Client: The target is the chemotaxis protein CheW from Pseudomonadota, possibly just one domain of it: MSKGHDMTIDLGRYLQLYFEENEAYLRILDQQLDAQTNLQPANEGMRVAIRAAHSIKGSSGAFGFDEVVKLAQMLELVLRQVERQGTWMGADQLALCREAVVVLRQLLVLRRQGGTADTAEVEILSGHLAECLAEAPVTGV

The starting minibinder is: SEREAAVRGLERILEQVKDLGDSLFDAADFFRDRGEPEEAEAVEALIEAMDELYREVFRELMRAQ

Modelled complex:
Amino acid sequence: MSKGHDMTIDLGRYLQLYFEENEAYLRILDQQLDAQTNLQPANEGMRVAIRAAHSIKGSSGAFGFDEVVKLAQMLELVLRQVERQGTWMGADQLALCREAVVVLRQLLVLRRQGGTADTAEVEILSGHLAECLAEAPVTGV
Amino acid sequence: SEREAAVRGLERILEQVKDLGDSLFDAADFFRDRGEPEEAEAVEALIEAMDELYREVFRELMRAQ
């Protein structure tokens, strides 16, 4: 009863819930990013996207999926920057955020299968997202 | 059992922490809408603290299983 047996069984249940919930957050991110245009300022959909990225980061941290945490955190930071500045997402920013969602989905598939992620792609994409954070988008209407 | 009750209590706490996180997001949005970004940032720091609490409660939940 004591050593790890019940924890292993219950961890599997929580892992299943984790994957189901985070796939739903990724679908939310897809929907909100698809609704963004470079013709209008960031809006309420940005706040929904920020919460979804934050939720992926937080739950992934509970399971120690550090590559997911890192990429979700970078995605969240870029989305927050856009929201704080009241600007629209530039085409390059939007493309990078969409790529981050694709890579996050791939990372979750690997973790669900018990595999380990190749961190090189995460590091490269995180670097590009960090460049977005260092560059303040300047937009005129 | 007493263990089962403790597990359910910890599960309830996880749900409550998620709900508090949502409320904190709403509060941060309120301050940003008023043009009070420093207050919004302080609330966002509380959201990060809630993440920490979530992880610690989850850890205790796994140990209680």

Where does it sit?

Consultant: Its two helices lie across a mostly helical site. One part offers the target's Y14, A62 and F63, the middle holds H54, and the other part is rich in positive charge from R47, R51, K57, R80 and R84. Every structure and change in binding discussed here is a model's prediction, not an experimental observation.

Client: What does Q65H do? The binder's terminal glutamine rests against the target's M7 and D10.

Consultant: It is predicted to strengthen binding, and it becomes the template. Histidine keeps the contact with D10 and trades M7 for the target's Y14. Its flat ring probably suits that aromatic neighbour better than a flexible amide does.

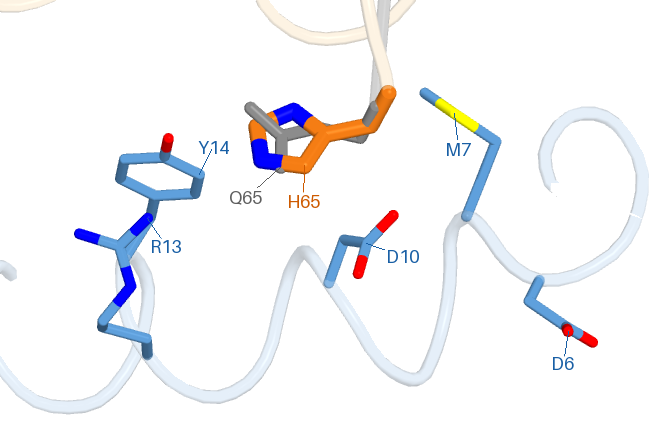
Q65H near the target's M7, D10 and Y14, with the old side chain gray, the new one orange and target residues blue. The close-ups each come from a single predicted structure, whose polar contacts are dashed; the description keeps to bonds found in a majority of the models.

Client: And R32Y, in the first helix? That arginine only grazes the target's R47, E83 and R84.

Consultant: This variant is much less likely to bind, by the model. Tyrosine settles against R47, and the binder's D22 gains a salt bridge to the target's R51 while the binder's D29 loses its own. The ring may be disturbing the charge network nearby.

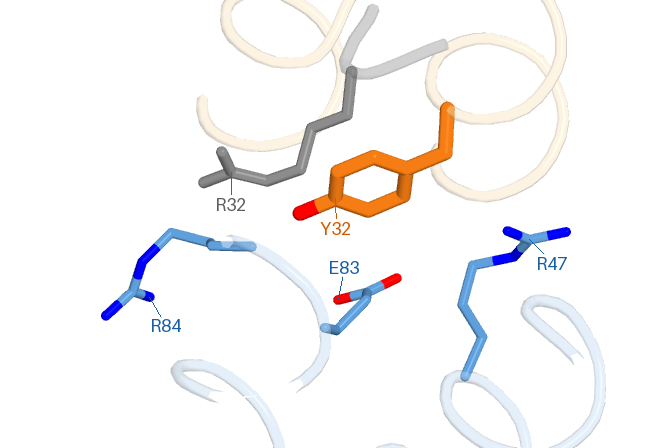
R32Y with the target's R47, E83 and R84.

Client: In the second helix, F58 nestles against the target's Y14, A62 and F63. What about F58Y?

Consultant: It is expected to reduce affinity sharply. The ring keeps those partners, and the hydroxyl hydrogen-bonds to the backbone of Y14. However, the binder's M62 loses Y14 and its Y54 slides from the target's A62 to S59. Fitting a polar group into this greasy patch seems to displace the neighbours.

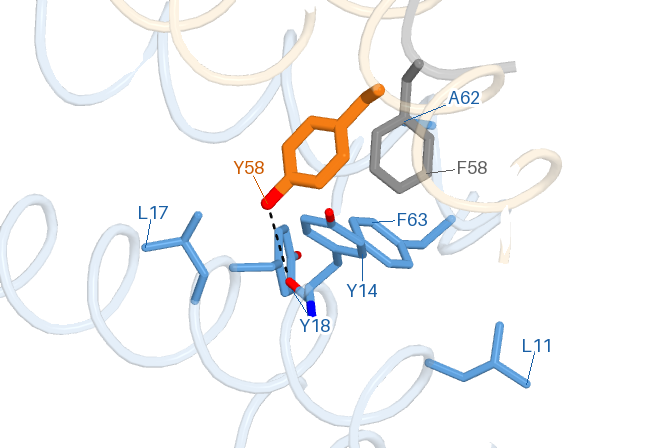
F58Y among the target's Y14, A62 and F63.

Client: D26, in the first helix, forms a salt bridge with the target's R51. How does D26Q fare?

Consultant: It is predicted to be very harmful. Glutamine makes only faint contact with R51. An amide can hydrogen-bond but has no charge, which suggests that the ion pair is what matters here.

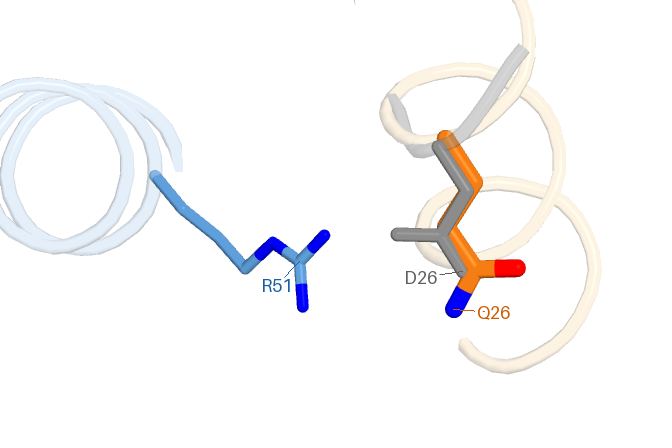
D26Q beside the target's R51.

Client: What about E44I, in the second helix, where glutamate pairs with the target's R80?

Consultant: That variant is expected to be a weaker binder. Isoleucine hardly reaches R80 and cannot balance its charge. The binder's R32 picks up a salt bridge to the target's E83, apparently without making up the difference.

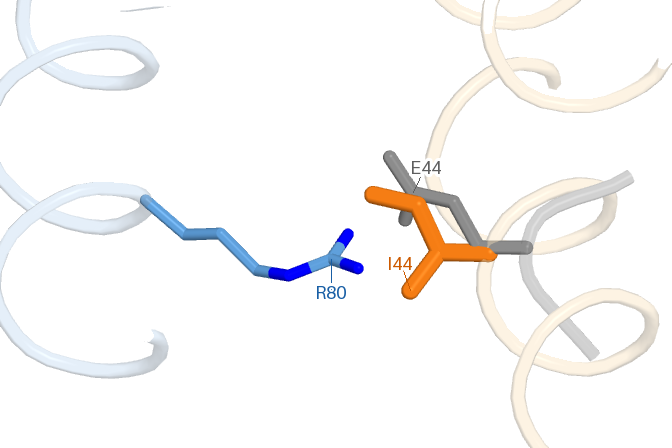
E44I beside the target's R80.

Client: Take M62A+H65Q. The binder's M62 lies against the target's M7 and Y14, and H65 against D10 and Y14.

Consultant: Together they are predicted to weaken binding greatly. Alanine just brushes the target's I9 and L11, and glutamine moves to L11, so both positions let go of Y14. That is a plausible cause. Undoing the earlier histidine swap probably contributes, so the alanine's own cost is unknown.

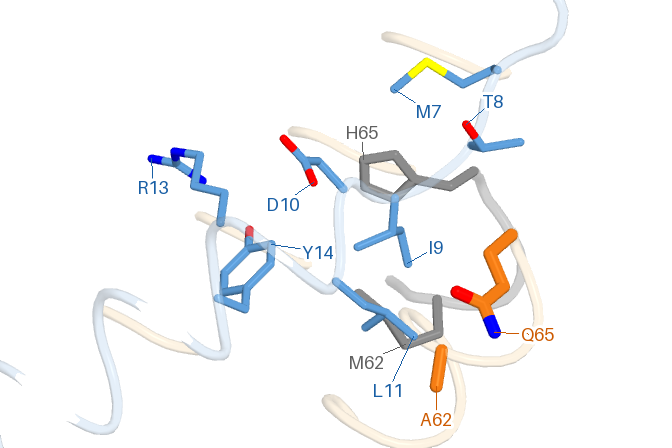
M62A+H65Q near the target's M7, I9, D10, L11 and Y14.

Client: How about R3E+D51Y? The binder's R3 skims the target's K3, while D51 sits against the target's H54 and hydrogen-bonds to it.

Consultant: By the model, this pair is far less likely to bind. No reliable bound arrangement emerges, so there are no new contacts to read. A bulky tyrosine may not fit where aspartate meets H54, but the two swaps cannot be judged separately.

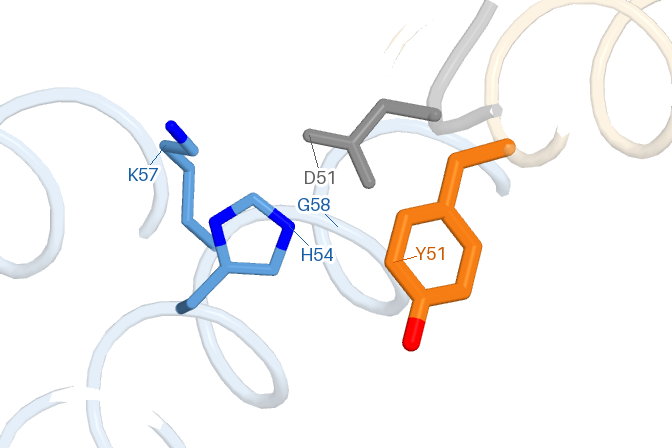
D51Y laid onto the earlier design's pose, with the target's H54, K57 and G58.

Client: Back at R32, with its light contacts to the target's R47, E83 and R84, what does R32W do?

Consultant: It is expected to enhance affinity, and it joins H65 in the template. Tryptophan lies against R84, plausibly offering its broad face to the arginine's positive charge. Tyrosine also removes the binder's charge and adds a ring, but leans on R47, so the benefit seems to depend on where the ring lands.

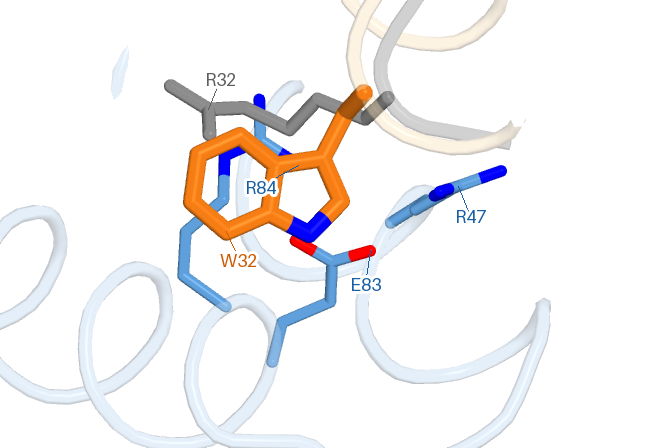
R32W with the target's R47, E83 and R84.

Client: F25, in the first helix, presses against the target's R51 and H54. What happens with F25Y?

Consultant: The swap is predicted to be severely harmful, and the binder no longer has a dependable placement. With no contacts to inspect, I can only infer that this central spot lacks room, or a suitable partner, for the added hydroxyl.

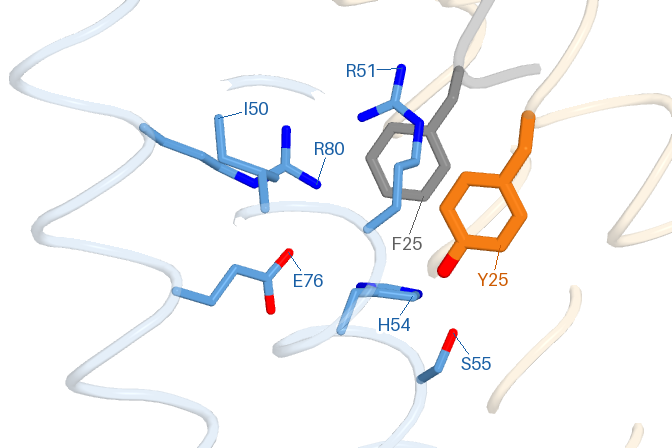
F25Y near the target's I50, R51, H54 and S55.

Client: Consider E44F+F58L. The binder's E44 bridges to the target's R80 and R84, and F58 contacts Y14, A62 and F63.

Consultant: The combination is predicted to weaken binding. Phenylalanine rests on R80 without either salt bridge, though the binder's E41 now pairs with R84. Leucine keeps the old ring's partners, while the binder's Y54 shifts from the target's A62 to S59. The lost charge would fit the E44I result, but the smaller leucine may also cost something.

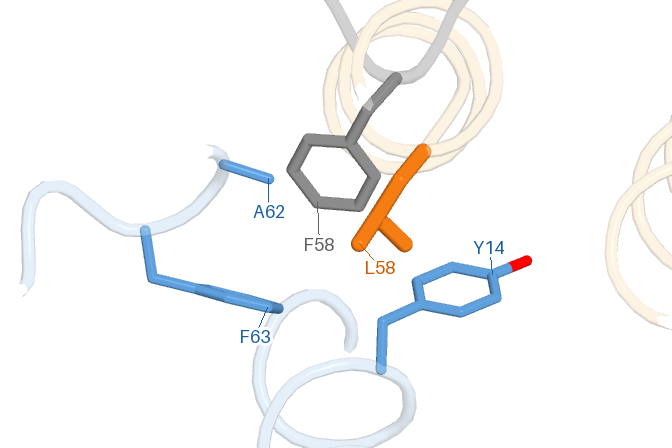
F58L with the target's Y14, A62 and F63.

Client: And D33G? That aspartate in the first helix makes a salt bridge with the target's R47.

Consultant: Expect a much weaker binder. Glycine has no lasting contact with the target, and the binder's E44 also loses its bridge to the target's R84. Besides removing the charge, glycine may loosen the helix.

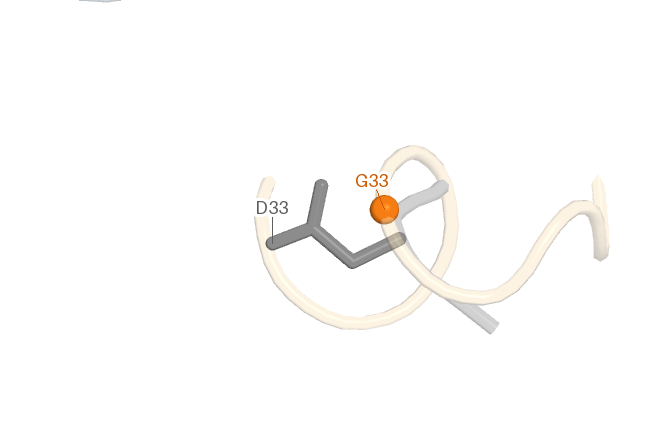
D33G with the old binder laid onto the new pose, and no target residue close enough to be drawn.

Client: E48, in the second helix, pairs with the target's K57 but also sits near its like-charged E76. What comes of E48Y?

Consultant: It is expected to reduce affinity substantially. Tyrosine leans against the target's H54, giving up both the repulsion and the salt bridge. The pairing with K57 appears to be worth more than that relief and the new ring contact.

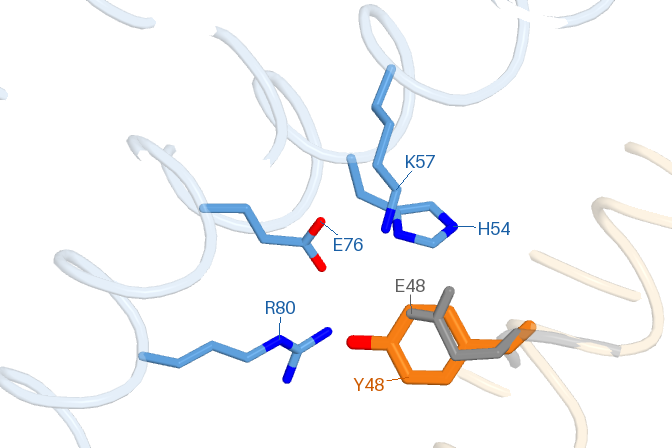
E48Y among the target's H54, K57, E76 and R80.

Client: What of L10F+D22Q, both in the first helix? L10 has no persistent contact with the target, and D22 is only loosely in touch with the target's R51.

Consultant: This variant is more likely to bind, by the model, and both swaps enter the template. Q22 hydrogen-bonds to R51, perhaps because it reaches farther than aspartate. The binder's F10 still stays off the target, though it might affect how the binder's helices fit together. Neither swap appears alone, so neither can take the credit.

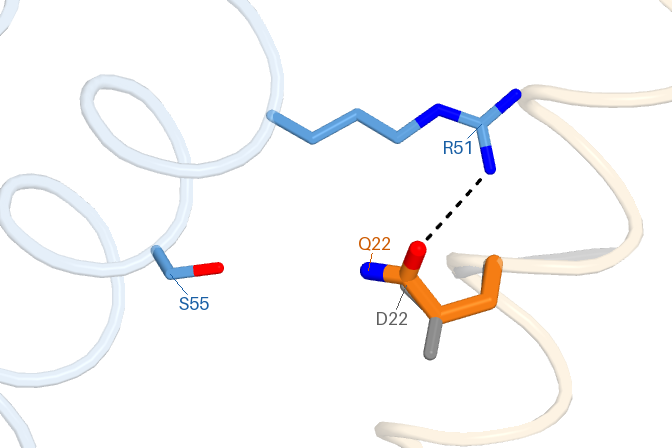
D22Q with the target's R51 and S55.

Client: How does E44M+F58M compare? The binder's E44 lies along the target's R80 and bridges to both R80 and R84, and F58 still meets Y14, A62 and F63.

Consultant: It is predicted to weaken binding markedly. M44 touches R80 without a salt bridge, and M58 keeps only A62. The binder's M62 gains the target's L11 and F63, but its H65 loses D10 and Y14, and its D51 loses a bridge to K57. Both ends of the interface seem to suffer, and the blame cannot be divided.

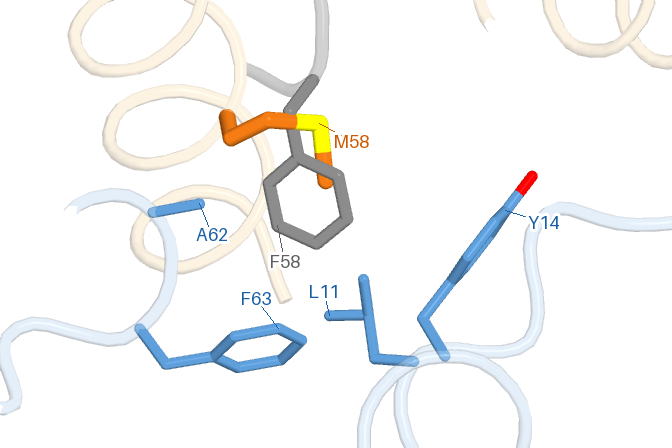
F58M near the target's L11, Y14, A62 and F63.

Client: I47, in the second helix, sits against the target's H54. What does I47V do?

Consultant: It is predicted to be very harmful. Valine still touches H54, but the binder's Q22 loses its hydrogen bond to the target's R51, and E44 no longer lies as closely along R80. The missing methyl group may help seat the binder, though the contacts don't fully explain so large an effect.

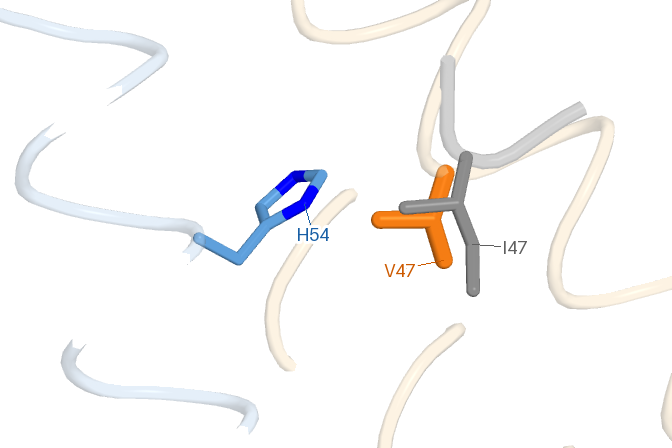
I47V beside the target's H54.

Client: And E11S+L61V? The binder's E11 bridges to the target's R13, and both hydrogen-bonds to and rests against Y14. The binder's L61 also contacts Y14.

Consultant: That pair is expected to make a far weaker binder. Serine keeps only the hydrogen bond, and valine has no stable contact. The binder shifts, and its I47, D51 and Y54 lose their contacts with the target's H54, K57 and A62, respectively. Shortening both side chains probably loosens an anchor around Y14, although their separate effects are unknown.

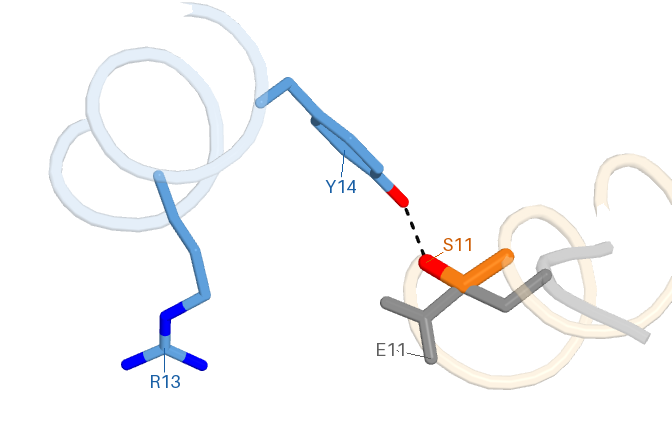
E11S with the target's R13 and Y14.

Client: Which design comes out best overall?

Consultant: The template carrying L10F+D22Q+R32W+Q65H. It is expected to be a much stronger binder than the start, and its interface is predicted with confidence. Its sequence is: SEREAAVRGFERILEQVKDLGQSLFDAADFFWDRGEPEEAEAVEALIEAMDELYREVFRELMRAH

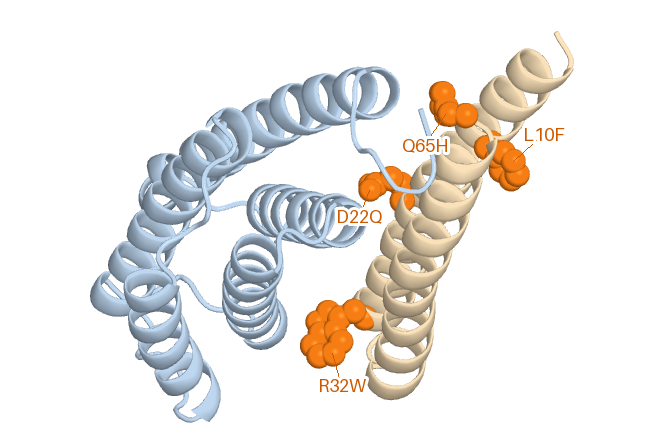
The whole final complex, with the target pale blue, the binder pale orange and the side chains that differ from the start as orange spheres.

Client: So what does this target want from a binder?

Consultant: The predictions favor acidic side chains facing its positive charges: the binder's D26 for the target's R51, D33 for R47, E44 for R80 and R84, and E48 for K57. The binder's D29 also belongs to that network, though it is never swapped. Alongside it, they favor tryptophan at binder position 32, against the target's R84, and Q22 together with F10.

Around the target's H54, they favor keeping the binder's F25 and I47. Around the target's Y14, A62 and F63, they favor the binder's F58 and H65. The case for keeping the binder's E11, D51, L61 and M62 is less certain, because it rests on paired swaps.

They disfavor neutralizing the acids that form salt bridges, shortening the hydrophobic side chains at the interface, and placing tyrosine at binder positions 25, 32, 48 or 58. Even one added hydroxyl or one missing methyl group can bring a large predicted loss of affinity.